# A minibinder against an archaeal S-adenosylmethionine decarboxylase

## The starting interface

The starting design is a 64-residue minibinder that lays one strand along a strand of its target, the S-adenosylmethionine decarboxylase proenzyme of a Thermoproteota archaeon, with two helices resting nearby. All structures and outcomes here are computed predictions, and real binding may differ.

Target sequence: MGVREQLEATNLLEIGKHVIADIRIDKNSPYLNNVNLVRELLYEAAKLANIKILDEKYVVFENTGGISMILFIAESHISIHTWPEWGYAAIDIFTCGEKTNPWEAYMYIIRKLKPKYINVIEIKRGFSVSE

Starting binder: NEDDVETHVVKTPAEAAELLMRAFRGLPSPNGGKEPRTRQIQFDLDDEESEELIALLEEEMAQQ

A model of the two together, with the target as the first chain:
């Protein structure tokens, strides 16, 4: 039995869905350096995705005004890191519930940020099980 | 092991919107076949194209 045949017999048990993205936006966007707007962005994104928020941590980097913010949610997390000097944001949305869709949160975020450049990756998180 | 990786690099707002909406709706790749474990969408648009993309997404999401 070849390695290829063994891989074809394996099915993924999907525990959750992970969306990560690199985004470039207008360097003048207030979403790069206004902590209240970034908080509102993530809270509304979580609300639209039907996600309960458990806790929040953030840091503002005084040299650039960049923001790192993470929301701990019932089934994982949502985070953003901004680099105002490059008009860049790194976004991470991981949800584990069967009734949660990280794309609902992500689509809200990009509609608000209005990005010019996107590199977005969806990863099905989990492990292989034999049929 | 990356046999379940699917990557799309697109050049137009319409292509970007289609791929993003398919991911949002949980639909398989336009090329058919098994749903990949990893899906990547990449694009680089100018300002006018970015505004068009957002308008397309808003229109699509408002219909359902």
């Amino acid at each position: 039995m070849g390695v290829r045949e063994q891989l074809e017999a394996t099915n993924l048990l999907e525990i959750g869905k992970h969306v990560i993205a690199d985004i470039r936006i207008d360097k003048n966007s207030p979403y790069l350096n206004n902590v209240n707007l970034v908080r509102e962005l993530l809270y509304e994104a979580a609300k639209l995705a039907n996600i309960k928020i458990l806790d929040e941590k953030y840091v503002v980097f005084e040299n650039t005004g960049g923001i790192s913010m993470i929301l701990f949610i019932a089934e994982s997390h949502i985070s953003i890191h901004t680099w105002p000097e490059w008009g860049y944001a790194a976004i991470d949305i991981f949800t584990c519930g069967e009734k949660t869709n990280p794309w609902e949160a992500y689509m809200y975020i990009i509609r608000k940020l209005k990005p010019k450049y996107i590199n977005v990756i969806e990863i099905k998180r989990g492990f292989s099980v034999s049929e | 092991n990356e046999d379940d990786v699917e990557t799309h690099v697109v050049k137009t707002p319409a292509e970007a919107a289609e791929l993003l909406m398919r991911a949002f709706r949980g639909l398989p790749s336009p090329n058919g076949g098994k749903e990949p474990r990893t899906r990547q969408i990449q694009f680089d648009l100018d300002d006018e194209e970015s505004e068009e993309l957002i308008a397309l997404l808003e229109e699509e999401m408002a219909q359902q």

Residues numbered above 100 belong to the target, and the rest belong to the binder unless stated otherwise. Binder R37, R39, I41, F43 and L45 form a ladder of backbone hydrogen bonds with target K124, E122, V120, I118 and K116. The binder's first helix brings L20, A23 and F24 against the target helix bearing W103 and M107, while its second helix runs past M107, R111 and K114. Each mutant is built from and compared with the reference, the best design up to that point.

## The two helices and the paired strand

L20F/S50H/E51D alters both helices. L20 lies against target M107, S50 touches K116 and hydrogen-bonds to the P115 backbone, and E51 has no stable partner. The mutant scores level with the reference and is not adopted. F20 reaches W103, Y106, I110, I118 and V120, H50 bonds to the I110 backbone, and D51 remains free. This wider nonpolar contact brings no net gain, perhaps because packing by F43 and the D47 salt bridge to K116 are lost.

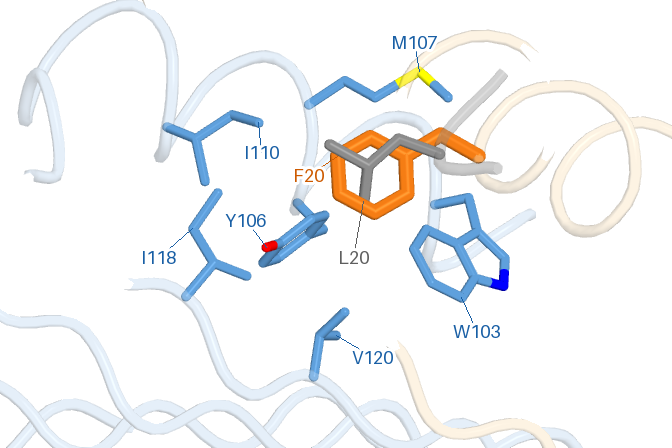
L20F beside target W103, Y106, M107, I110, I118 and V120, with the old side chain gray, the new one orange and target residues blue. The close-ups each come from a single predicted structure, whose polar contacts are dashed; the text follows the consensus of the predictions, so the two can differ.

E58I replaces a second-helix glutamate that leans on target R111. The modelled interaction gets weaker. Isoleucine hardly reaches the arginine, and M61 also loses contact with it, suggesting that a short, branched side chain covers R111 poorly.

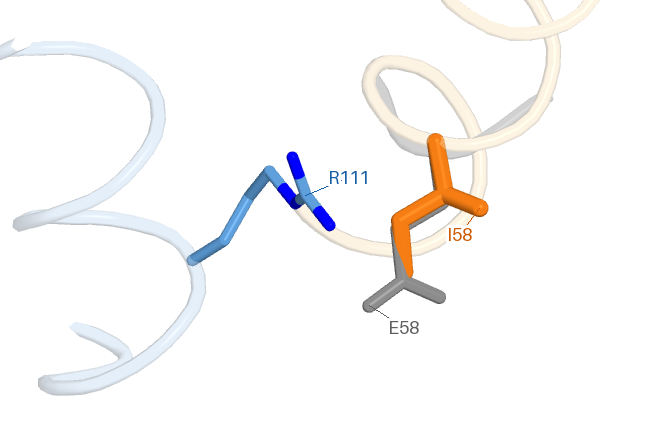
E58I beside target R111.

In the strand, Q40Y/I41V/D44Y changes the residues that contact target N119 and I121, pair with V120, and rest on Y117, respectively. It scores far below the reference. All three replacements keep those contacts, and although the D47 salt bridge disappears, the contacts do not explain so large a drop.

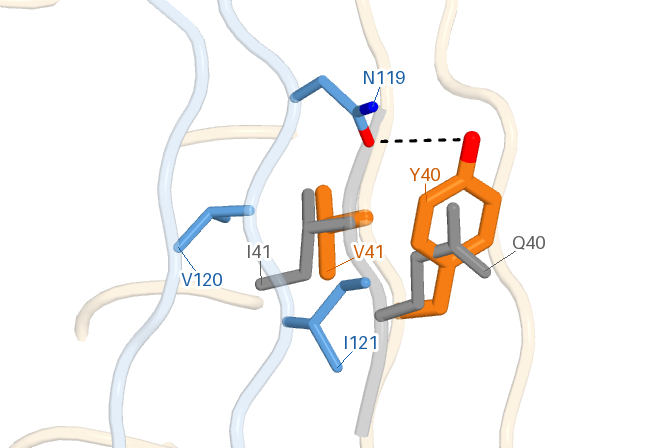
Q40Y and I41V opposite target N119, V120 and I121.

D44S/D47E/L57I involves the partners of target Y117, K116 and M107, in that order. Predicted stability is essentially unchanged, and the reference stays. S44 only grazes the target and E47 forms no salt bridge, while I57 meets both M107 and R111. The two aspartate contacts seem dispensable in this setting.

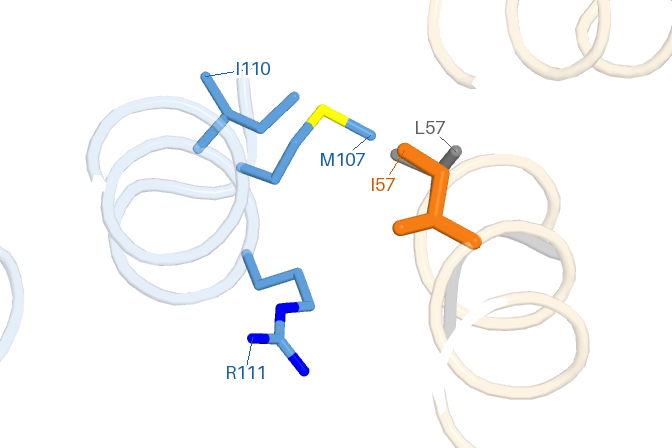
L57I beside target M107, I110 and R111.

L20N puts an amide in place of the leucine on target M107. The change is predicted to destabilize the complex. N20 hydrogen-bonds to Y106 but leaves M107, and the salt bridge from R39 to E122 is lost. One polar bond probably cannot repay the removal of a hydrophobic group from such nonpolar surroundings.

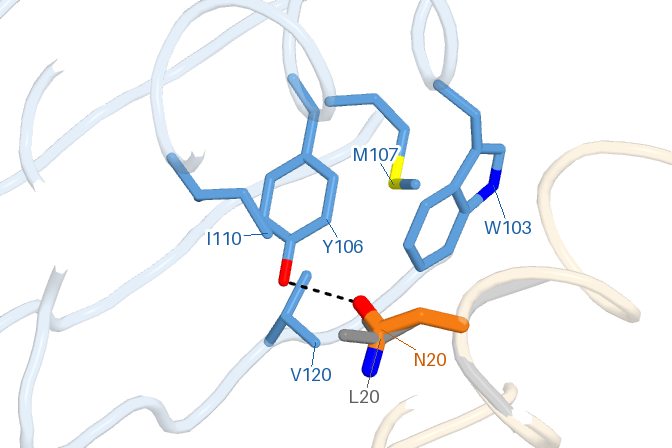
L20N among target W103, Y106, M107, I110 and V120.

## The aromatic contacts at positions 24 and 43

F24 covers target W103, E104 and M107 and makes a backbone hydrogen bond to N101. F24Y/Q42H/M61D changes it together with Q42, which lies on Y117 and N119, and M61, which lies on M107 and R111. The mutant underperforms in silico. Y24 keeps the phenylalanine's contacts, H42 retains only N119, and D61 trades its packing for a salt bridge to R111. Lost nonpolar cover may be responsible, but no change is tested alone.

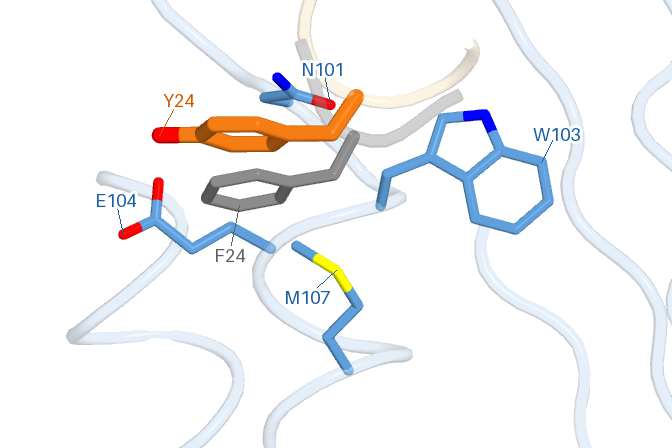
F24Y beside target N101, W103, E104 and M107.

F24K/F43Y/I54E alters the same phenylalanine, the one on target I118, and the isoleucine against R111 and K114. Here the modelled interaction gets much weaker. K24 and E54 form salt bridges to E104 and K114, and Y43 behaves like its predecessor, but L20 and L57 both leave M107. Exposed charge pairs, which compete with water, appear to be poor substitutes for hydrophobic packing.

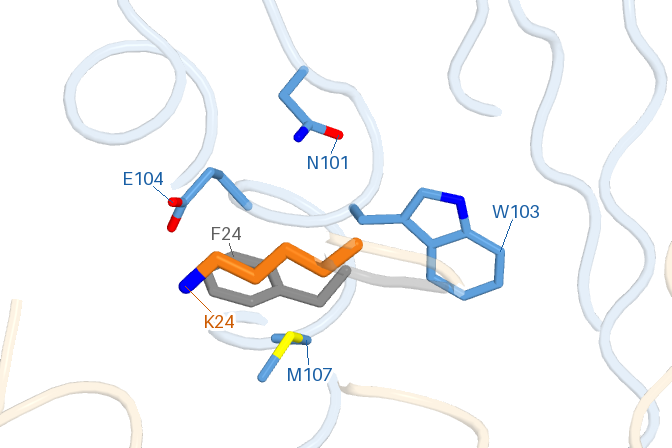
F24K beside target N101, W103, E104 and M107.

Q42I/F43W/D44V rewrites three consecutive strand residues that rest on target Y117, I118 and N119. It scores below the reference. V44 still meets Y117, but I42 makes only glancing contacts, and W43 keeps its backbone bond without packing on I118. The indole may be too bulky to settle there, though its effect is not isolated.

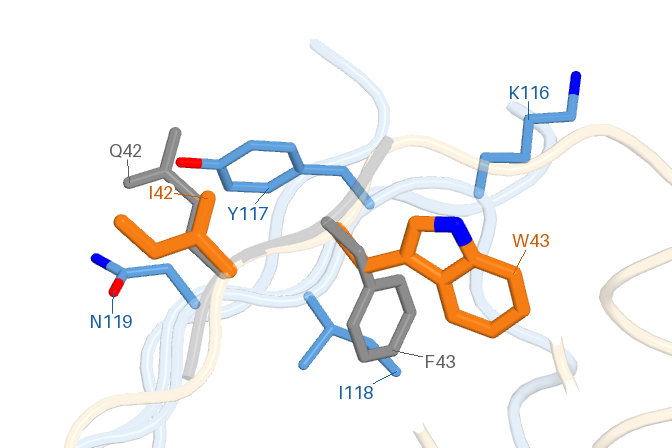
F43W and Q42I opposite target K116, Y117, I118 and N119.

## Around target P115 and K116

S50W exchanges the serine bonded to the target's P115 backbone for a large ring. The predicted complex is destabilized. W50 lies on I110, K114 and P115, but the hydrogen bond is gone, as is the D47 salt bridge. Since the tolerated histidine found another backbone partner, a hydrogen bond may matter more here than added surface.

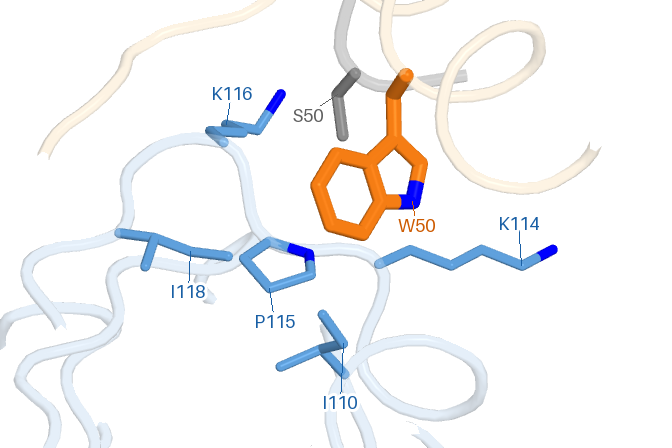
S50W near target I110, K114, P115, K116 and I118.

E35Q/D44M/E58W removes three acids: the loop residue salt-bridged to target K124 and the residues lying on Y117 and R111. The mutant scores about the same as the reference and is set aside. Q35 hydrogen-bonds to K124, and M44 and W58 preserve the old packing. Unlike isoleucine, tryptophan stays against R111, so reach may count for more than charge at position 58.

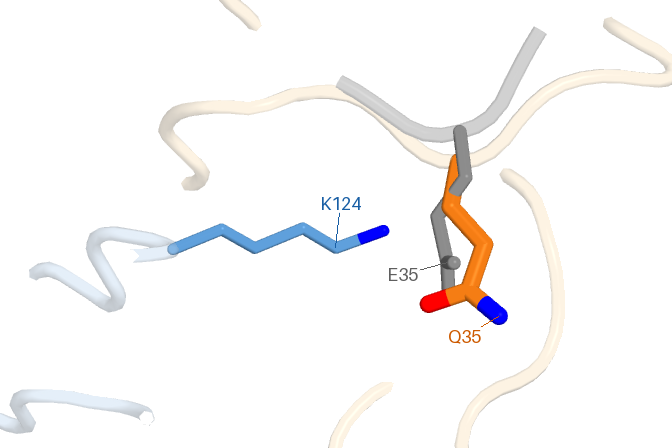
E35Q beside target K124.

L45M falls at the end of the strand, where leucine's only steady contact is a backbone bond to target K116. The mutant outperforms the reference in silico and takes its place. Methionine keeps that bond and adds packing on P115, K116 and I118. Its flexible, unbranched chain probably fits where leucine cannot, outweighing the lost D47 salt bridge and some lost packing by Q42 and M61.

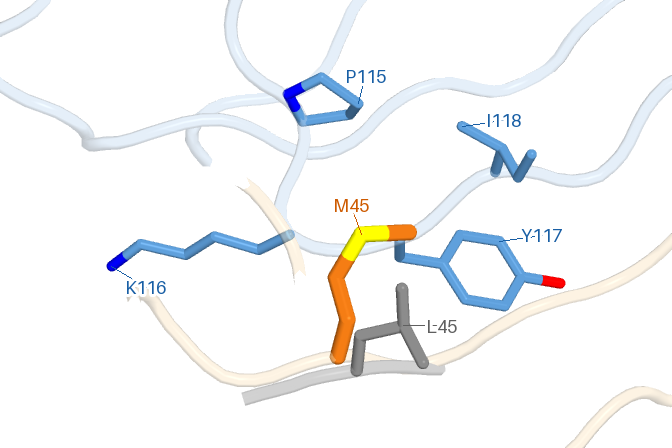
L45M beside target P115, K116, Y117 and I118.

On this M45 background, F24P/M45L/E58D changes the ring on target W103 and E104, reverts the methionine, and shortens the glutamate on R111. It is predicted to destabilize the complex severely. P24 touches only W103 and loses the N101 bond, L45 gives up the extra packing, and L20 and L57 leave M107, although D58 salt-bridges to R111. Proline's distortion of the helix plausibly adds to the cost of the reversion.

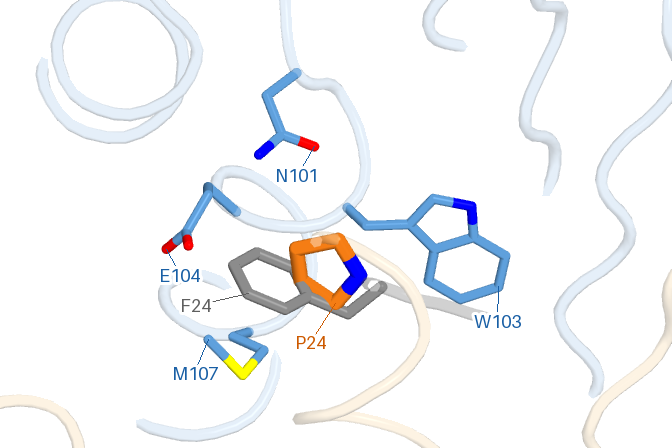
F24P beside target N101, W103, E104 and M107.

F24W/E35R/M45Y enlarges the residues on target W103 and P115 and reverses the charge of E35, which in this reference salt-bridges to target K17 and K124. The modelled interaction weakens sharply. W24 and Y45 both gain packing and a hydrogen bond, whereas R35 loses both salt bridges. Repulsion from the lysines is a reasonable explanation, but the larger rings could also be strained.

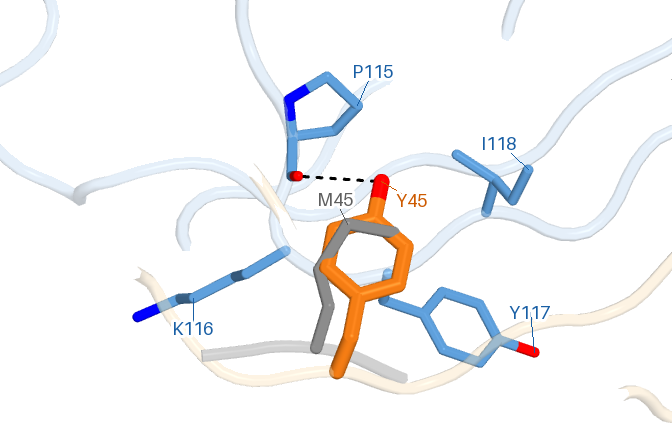
M45Y beside target P115, K116, Y117 and I118.

D44S/S50R/L57P replaces the residues that contact target Y117, the P115 backbone, and the M107 and I110 pair. The mutant falls far below the reference, and the prediction no longer places the binder reliably, so no new contacts can be assigned. D44S was tolerated earlier, which casts suspicion on a proline inside the second helix or an arginine near target K114 and K116.

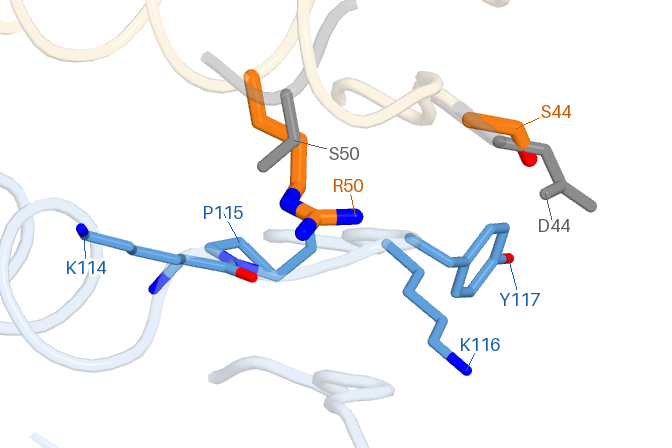
S50R and D44S near target K114, P115, K116 and Y117.

## The strand side chains and the target helix

A14K/F43Y/D44E combines a first-helix position that has no steady target contact with the residues on I118 and Y117. Predicted stability holds level, and the mutant is not retained. K14 finds no partner, Y43 preserves the I118 contacts, and E44 forms a salt bridge with target R24, to no evident net benefit.

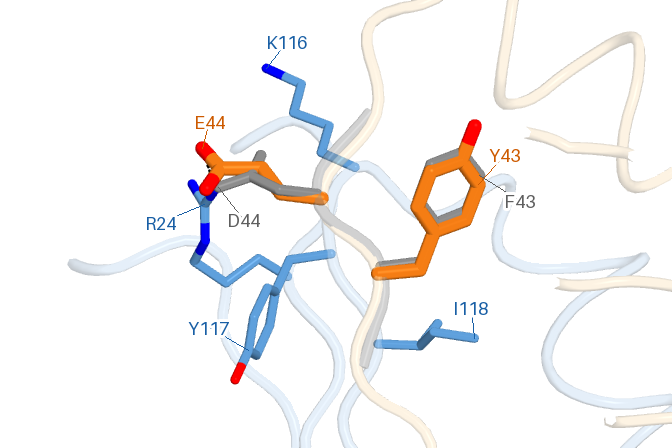
F43Y and D44E near target R24, K116, Y117 and I118.

In the second helix, D47E/L57Q/M61E changes a leucine seated on target M107 and I110, along with two residues that only brush the target, D47 at K116 and M61 at M107 and R111. This mutant underperforms in silico. E61 gains a salt bridge to R111, but E47 has no partner, Q57 makes little contact, and L20 shifts from M107 to Y106. Polar residues again seem a poor match for the surface around M107.

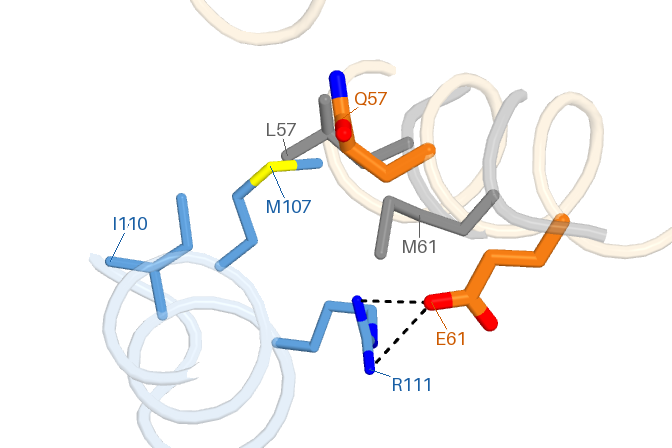
L57Q and M61E beside target M107, I110 and R111.

L20I/Q42I/D44E changes the leucine now on target W103 and M107, the glutamine hydrogen-bonded to N119, and the aspartate on Y117. The combination is predicted to stabilize the complex and becomes the reference. I20 keeps the leucine's contacts, I42 spans Y117 and N119, and E44 scarcely meets the target. Elsewhere, F24 regains M107, I41 packs on V120, and E58 salt-bridges to R111. Closer overall packing is the likely reason, but no single change can be credited, and Q42I also appeared in a weaker mutant.

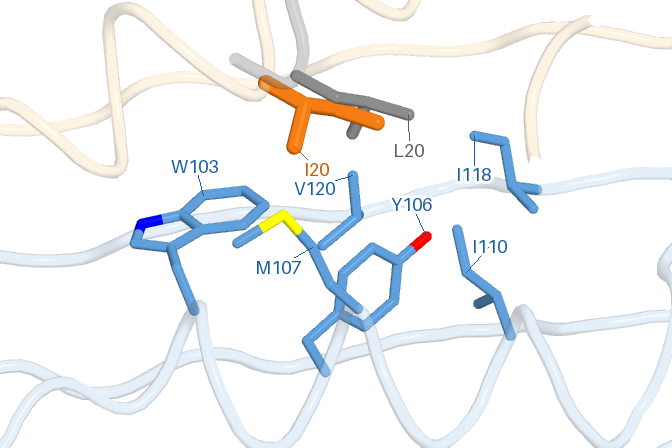
L20I among target W103, Y106, M107, I110, I118 and V120.

F43Y, made alone on this background, adds a hydroxyl to the ring on target I118. The modelled interaction is about as strong as before, so phenylalanine stays. Y43 keeps the same packing and backbone bond, and the hydroxyl appears to add nothing.

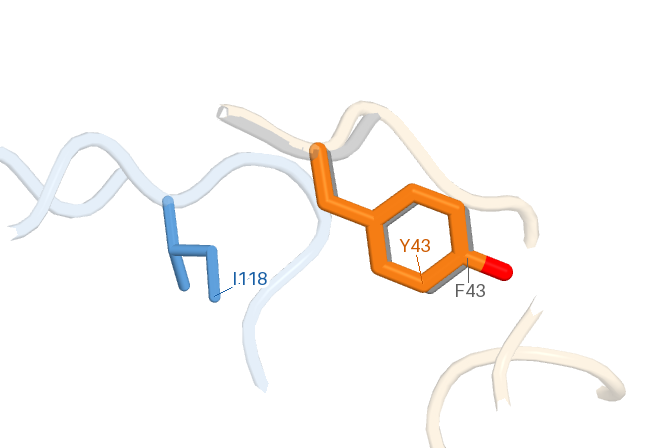
F43Y beside target I118.

## The interface as a whole

The best design carries L20I/Q42I/D44E/L45M. It scores far above the starting design, and its interface is predicted with confidence.

Best binder: NEDDVETHVVKTPAEAAELIMRAFRGLPSPNGGKEPRTRQIIFEMDDEESEELIALLEEEMAQQ

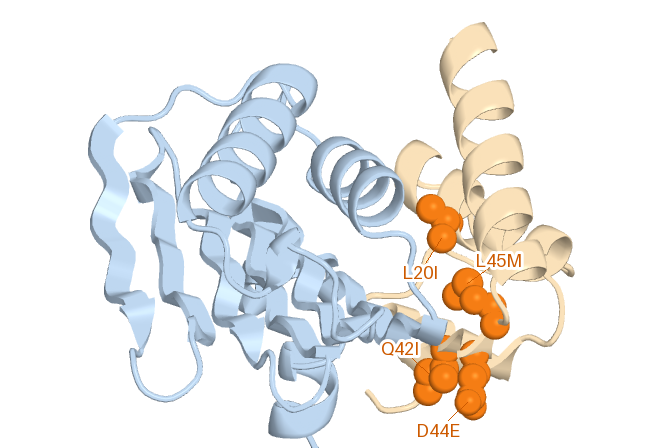
The whole complex, with the target pale blue, the binder pale orange and side chains that differ from the start shown as orange spheres.

The predictions favor a binder that pairs its backbone along target K116 to K124 and covers the neighboring helix with nonpolar side chains. In the strand, methionine at binder position 45 has the clearest support, reaching P115, K116 and I118. Position 43 takes phenylalanine or tyrosine, isoleucine at 42 can lie across Y117 and N119, and position 44 accepts varied side chains. Against target W103 and M107, the favored residues are hydrophobic at 20, phenylalanine at 24 and aliphatic at 57.

At the margins, the predictions favor a backbone hydrogen-bond partner such as serine at 50, a side chain long enough to lie along R111 at 58, and glutamate or glutamine at 35 facing K124. They disfavor asparagine at 20, tryptophan at 50 and isoleucine at 58. Less certainly, because these changes came in combination, they also disfavor helical prolines, positive charge facing the target's lysines, and salt bridges gained at the expense of hydrophobic packing.